Engineer: A phenylalanine on a helix of the target, surrounded by hydrophobic binder side chains, marks this site. The target is HypA, the hydrogenase maturation nickel metallochaperone from Methanothrix.

Target sequence: MSGKAIISLLFEDGDYKESGDIILMCDQAGFKALLENLVIESRKHIAAQEKQPEFICLECGHKFYSAHAAEAAAFGDGCPSCSGSDIEVA

Starting minibinder, 69 residues: SLPMVLDYEDDNGNPRTVTLKEGETEDLVIKVDGERITIRVTRIGDDTLLMKRRVDGFTVTAIVTFVNN

Backbone model:
Amino acid sequence: MSGKAIISLLFEDGDYKESGDIILMCDQAGFKALLENLVIESRKHIAAQEKQPEFICLECGHKFYSAHAAEAAAFGDGCPSCSGSDIEVA
Amino acid sequence: SLPMVLDYEDDNGNPRTVTLKEGETEDLVIKVDGERITIRVTRIGDDTLLMKRRVDGFTVTAIVTFVNN
């Protein structure tokens, strides 16, 4: 492996935003490994962050990290995961 | 510029190939640790992909730049 991939991540929920970066030692031929590592590192970032969910969907457990996102779900198209509208303070 | 050819394994373990011209978007479905995950991939430059997916209440956007030495 002679190349690398530089990955800039943005995590968003409504108006809440957080960013991170990863460097992987792979090229286009290593795309399978890149996808797997992208998913794993994103999970690690979310698990390590201090930001707590502000609302949850009581029907499926979907987490909302901003009131803006929760309001859009409750009064709009429903929960992004299950389409339910039973969204409460976490 | 030449199409970008990317090989991966789908959510059933089958080898797949996606070919992207600049501006093209494809949805890839993979499995990581038993979880099925859909990643929307757009080629935004010669060596650059934009990827989007949802994770634990977040929309996650990744800008991936391949750098050759």

How do they fit together?

Analyst: That phenylalanine is F31. The binder's sheet covers it along with target L35 and V39, while the binder's sixth strand pairs with the target strand running from K4 to E12. All structures and binding effects here are computed estimates, which only experiments could confirm.

Engineer: The first trial is D7P+I39L. Binder D7 only grazes target F31 and K32, and I39 grazes target L35 and V39. What happens?

Analyst: The pair ranks better and becomes the baseline. P7 rests on target A29 and makes a backbone hydrogen bond with K32, while L39 settles against target L35. Binder R53 loses its hydrogen bond to target S42, and F58 its contact with target E12. A closer fit to the helix may explain the gain, but neither substitution can be credited alone.

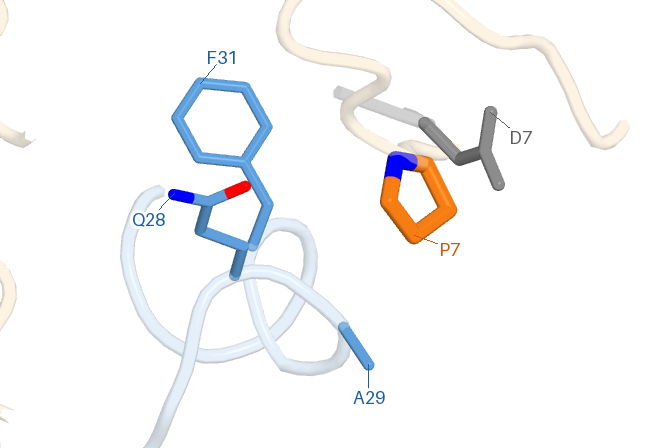
D7P near target Q28, A29 and F31, with the old side chain gray, the new one orange and target residues blue. Only one of the repeated predictions is pictured each time, with dashes for its possible hydrogen bonds; the text follows the consensus of the predictions, so the two can differ.

Engineer: What about R53F, in the fifth strand? The arginine lies against target V39.

Analyst: It is predicted to strengthen binding and is carried forward. F53 contacts target L38 and S42, and among other shifts, binder E9 gains a salt bridge to target K32. Removing a long, charged side chain from this largely hydrophobic patch probably helps.

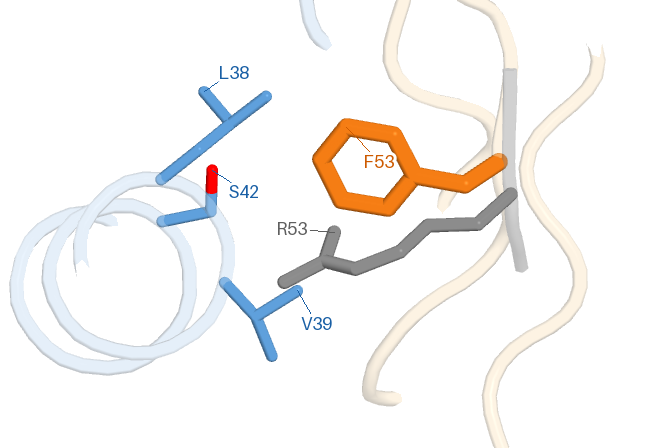
R53F beside target L38, V39 and S42.

Engineer: D47N neutralizes a binder loop residue that just brushes target Q28. Does that matter?

Analyst: The ranking is about the same, so the baseline keeps D47. The asparagine is equally marginal to the interface, which suggests the charge contributes little.

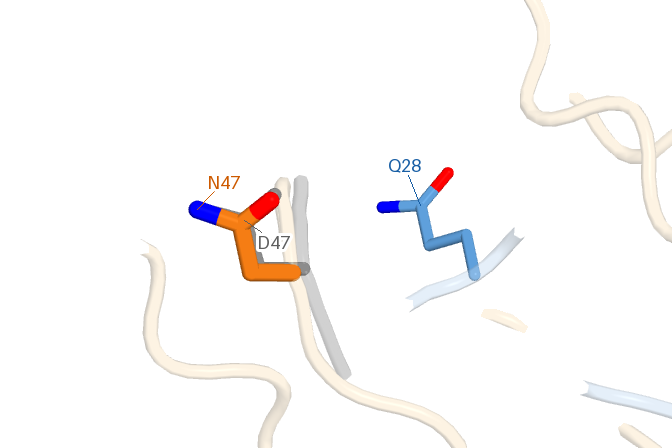
D47N near target Q28.

Engineer: Binder F58, in the sixth strand, sits among target F11, E12, D13, Y16, I46 and Y65. How does F58Y fare?

Analyst: It is predicted to be harmless, with no gain to change the baseline. Tyrosine keeps all those neighbours except Y65, so this partly polar site seems to accept a hydroxyl.

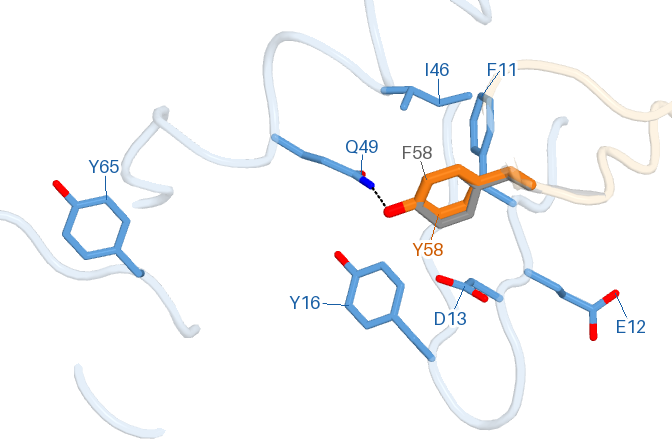
F58Y among target F11, E12, D13, Y16, I46, Q49 and Y65.

Engineer: And D47R+R54Y? D47 skims target Q28, while R54, in the fifth strand, hardly reaches target H62 and P80.

Analyst: The pair ranks level with the baseline and is set aside. R47 has no lasting target contact, whereas Y54 leans on target H62 and hydrogen bonds to it. An added contact need not improve a design.

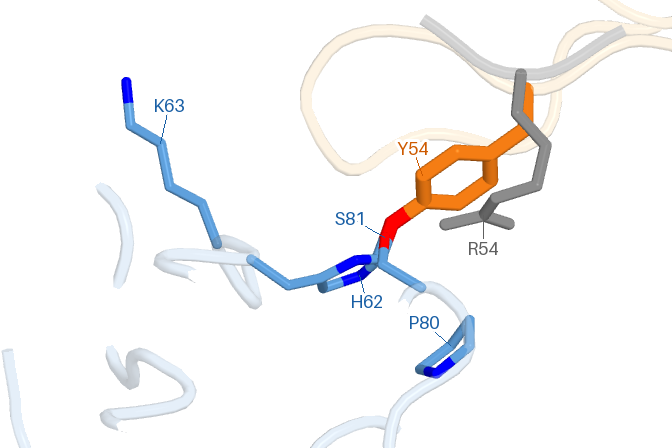
R54Y near target H62, K63, P80 and S81.

Engineer: I63S+T65L alters the pairing strand, where I63 and T65 make backbone hydrogen bonds with target S8 and I6, respectively. What follows?

Analyst: Predicted binding is essentially unchanged, and the baseline stays. Both bonds survive, presumably because they use main-chain atoms that serine and leucine supply equally well.

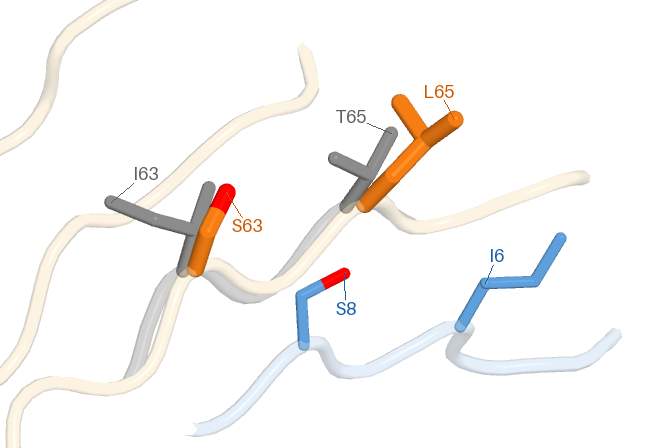
I63S+T65L opposite target I6 and S8.

Engineer: Next is I30L+M51A. Binder I30, in the third strand, touches target L35, and M51, in the fifth, touches target F31 and L35.

Analyst: It performs about equally in silico and is not kept. L30 still meets L35, but A51 only grazes target L38. Binder L39 loses target L35, while F53 gains target V39 and V64 gains target L34. Such repacking may offset the missing methionine.

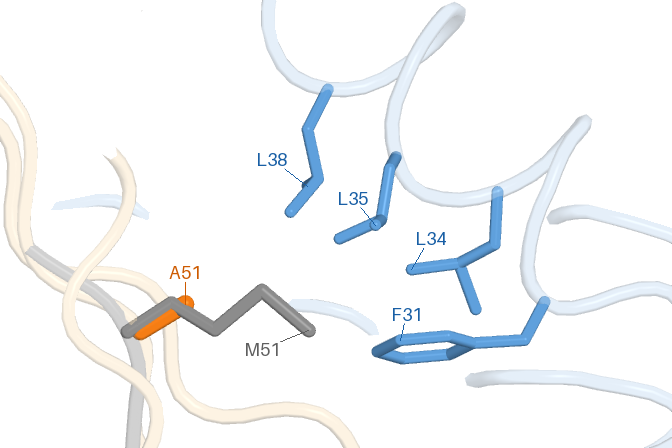
M51A facing target F31, L34, L35 and L38.

Engineer: How about M4Q+V60P? M4, in the first strand, contacts target Q28, and V60, in the pairing strand, contacts target F11.

Analyst: This ranks far worse and is dropped. P60 still touches F11, but Q4 has no stable partner, binder L6 loses target Q28, and P7 loses its hold on target A29 and K32. Proline lacks a backbone amide hydrogen and may distort the pairing strand, though the loosened first strand could also be responsible.

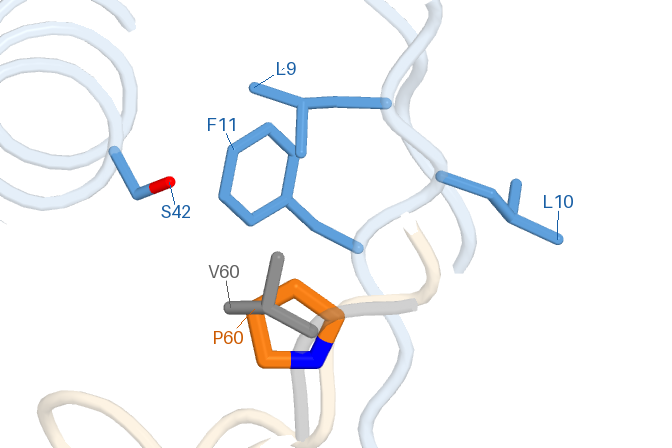
V60P beside target L9, L10, F11 and S42.

Engineer: M51I puts a branched side chain where methionine meets target F31 and L35. What is the prediction?

Analyst: It is neutral, leaving the baseline as it is. I51 touches target F31 and L38, and binder F53 gains target V39, while binder Y8 loses target L35. This looks like an even trade of hydrophobic contacts.

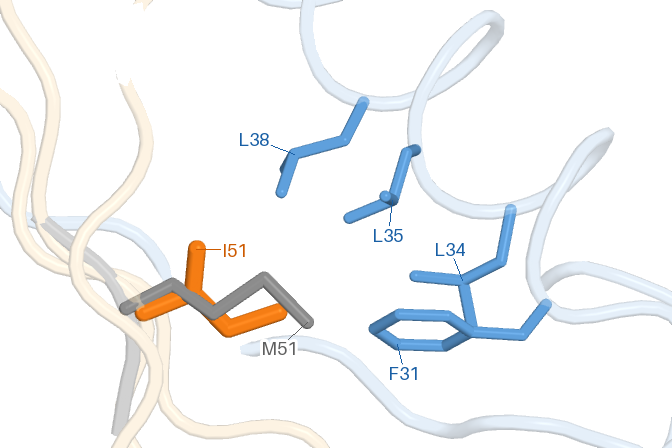
M51I facing target F31, L34, L35 and L38.

Engineer: F53H changes the binder ring lying against target L38 and S42. How does it compare?

Analyst: It ranks about the same, and F53 stays. Histidine only brushes target L38, V39 and S42, although contacts appear elsewhere, including binder V55 with target I46. The earlier gain may therefore owe more to losing arginine than to phenylalanine's particular fit.

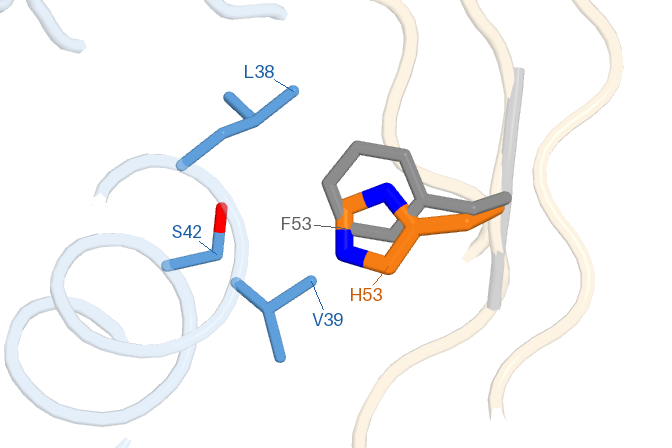
F53H beside target L38, V39 and S42.

Engineer: Consider V64A+F66K, toward the end of the pairing strand. V64 touches target I7, and F66 lies among target A5, D27, Q28 and L34.

Analyst: The pair underperforms in silico and is discarded. A64 retains I7, but K66 scarcely reaches target M1, K4 and A5. The binder's first strand also loses contacts with target Q28 and A29. Exchanging a well-packed ring for a charge is the likelier cause, though this trial does not isolate it.

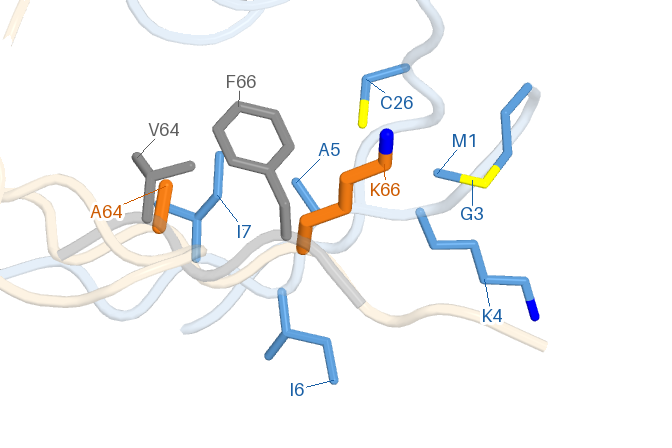
V64A+F66K near target M1, G3, K4, A5, I6, I7 and C26.

Engineer: What of E9V+V67E? Binder E9 forms a salt bridge with target K32 but sits near the like-charged E36. V67 touches target K4 and I6, with a backbone bond to K4.

Analyst: There is no clear change in rank, so neither is adopted. V9 touches K32, shedding both the bridge and the possible repulsion. E67 keeps the backbone bond and adds a salt bridge to K4, but loses I6. These effects may cancel.

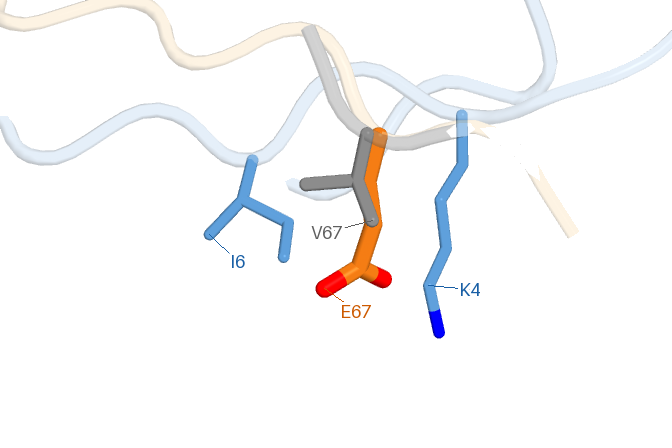
V67E beside target K4 and I6.

Engineer: V60K returns to the pairing strand, where the valine rests against target F11. How does lysine fare?

Analyst: It is predicted to weaken binding greatly, so the baseline keeps V60. K60 touches target F11 and I46, but binder D56 loses I46, and binder F58 loses target F11 and E12. A long, charged side chain probably suits this hydrophobic spot poorly and displaces its neighbours. Together with the proline trial, this suggests a need for a compact, nonpolar residue that sits well in a strand.

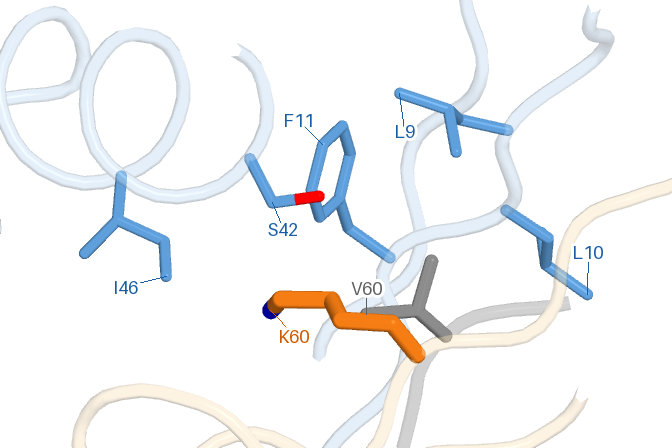
V60K beside target L9, L10, F11, S42 and I46.

Engineer: F58W enlarges the ring surrounded by target F11, E12, D13, Y16, I46 and Y65. What does that do?

Analyst: It is predicted to be harmless but no better, and the baseline holds. Tryptophan keeps every neighbour and adds target Q49. The site apparently has room for different aromatics without rewarding size alone.

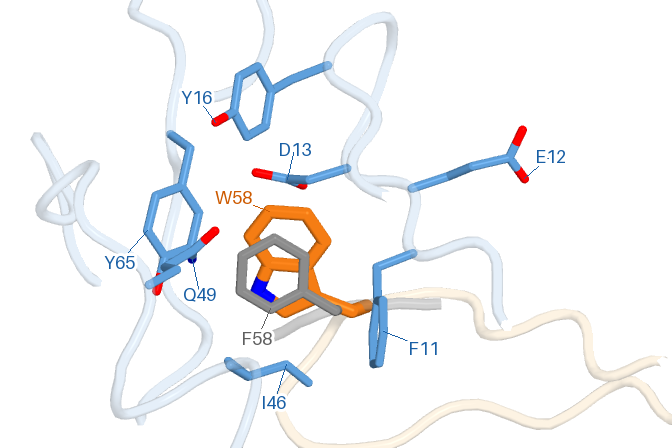
F58W among target F11, E12, D13, Y16, I46, Q49 and Y65.

Engineer: And I63T, where the binder's isoleucine pairs with target S8 through the backbone?

Analyst: It ranks alongside the baseline and is not taken up. Threonine preserves the hydrogen bond, as serine does, which again suggests that the main chain does the work at this position.

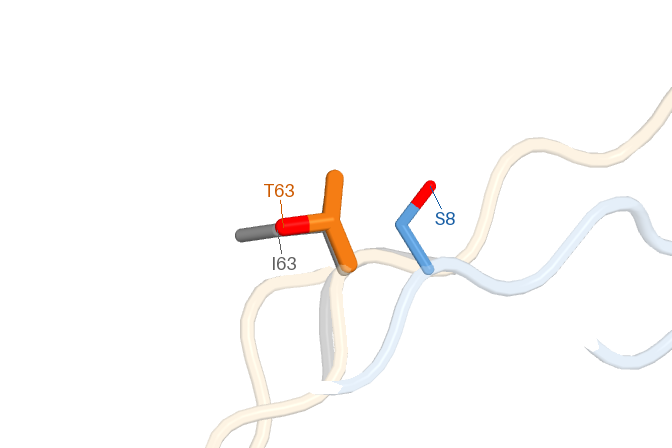
I63T opposite target S8.

Engineer: Next comes E9A+F66W. Binder E9 has its salt bridge to target K32, close to target E36, and F66 contacts target A5, D27, Q28 and L34. What is the result?

Analyst: Predicted binding hardly moves, and both are left out. A9 touches K32 without the bridge or the nearby like charge. W66 keeps the old ring's neighbours, reaches target F31 and hydrogen bonds to the backbone of target D27. A larger aromatic seems to fit here, though the substitutions could be masking each other.

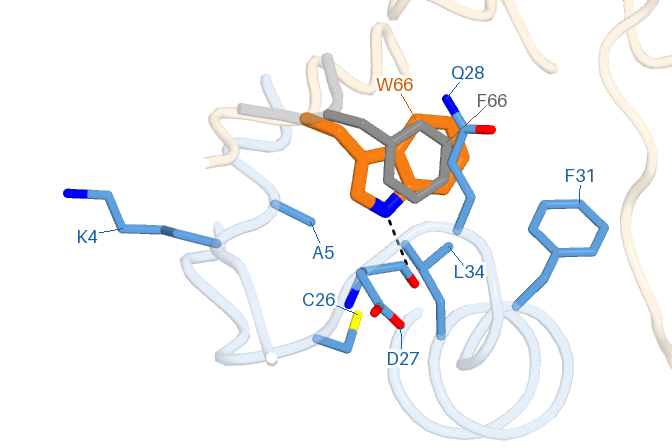
F66W among target K4, A5, C26, D27, Q28, F31 and L34.

Engineer: E22K reverses a charge in a binder loop that has no consistent contact with the target. Is there any effect?

Analyst: It matches the baseline in silico, and E22 remains. The lysine finds no lasting partner either, so the position is probably too remote for its charge to matter.

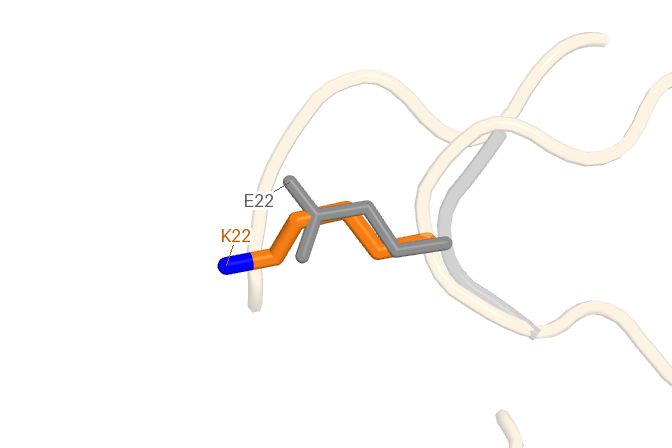
E22K, with no target residue close enough to be drawn.

Engineer: M51I+F58Y combines two earlier substitutions. M51 lies on target F31 and L35, and F58 among target F11, E12, D13, Y16, I46 and Y65. How do they do together?

Analyst: The pair outperforms the baseline in silico and replaces it, although each is neutral alone. I51 meets target F31 and L38, and Y58 keeps all the old neighbours but Y65. Binder F53 gains target V39, and binder Y8 loses target L35. These changes also appear in the separate trials, so the contacts do not explain the gain. Two small benefits may be adding up.

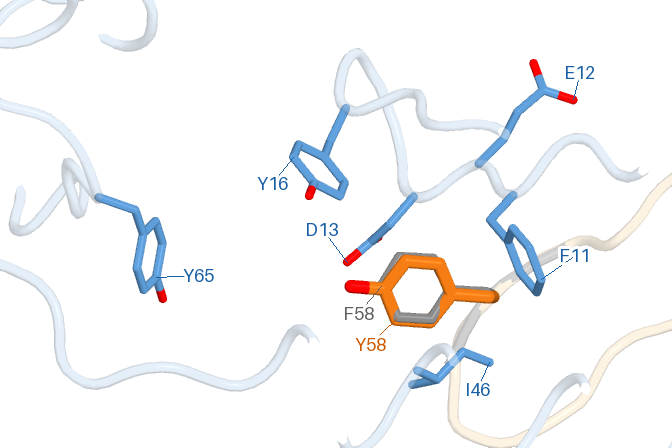
F58Y among target F11, E12, D13, Y16, I46 and Y65.

Engineer: Which design is best overall?

Analyst: That one, carrying D7P+I39L+M51I+R53F+F58Y. It ranks far better than the starting design, and its interface is predicted with confidence.

Final sequence: SLPMVLPYEDDNGNPRTVTLKEGETEDLVIKVDGERITLRVTRIGDDTLLIKFRVDGYTVTAIVTFVNN

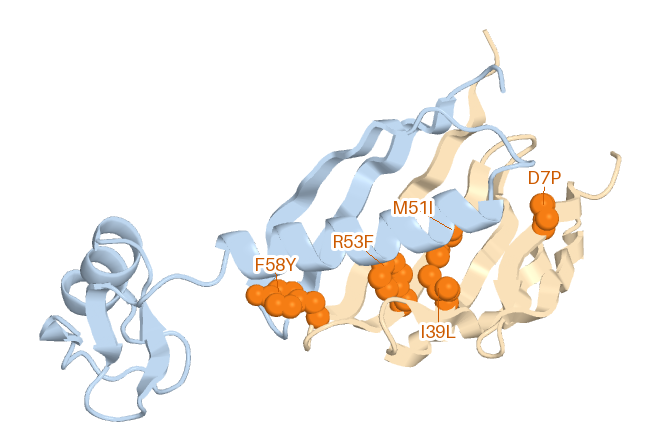
The whole final complex, with the target pale blue, the binder pale orange and the side chains that differ from the start as orange spheres.

Engineer: So what does this target want from a binder?

Analyst: The predictions favor a strand that pairs with target K4 to E12, next to a hydrophobic face covering the helix around target F31. Binder positions 59, 61, 63, 65 and 67 supply the backbone bonds, and the side chains tried at the last three make little difference. The positions between them appear more selective, favoring a compact hydrophobic residue such as valine at 60, against target F11, and an aromatic at 66, near target A5 and L34.

Over the helix, they favor proline at binder position 7 together with leucine at 39, and a ring in place of arginine at 53. Isoleucine at 51 is predicted to be helpful in combination with tyrosine at 58. Binder L6, L28 and L49 also cover target F31, and binder D33 and E35 form salt bridges with target R43, though no trial tests these residues.

The changes to avoid are lysine at 60 and the pairs M4Q+V60P and V64A+F66K. All put a charge or a proline on the packed face of the pairing strand, and all are predicted to weaken binding.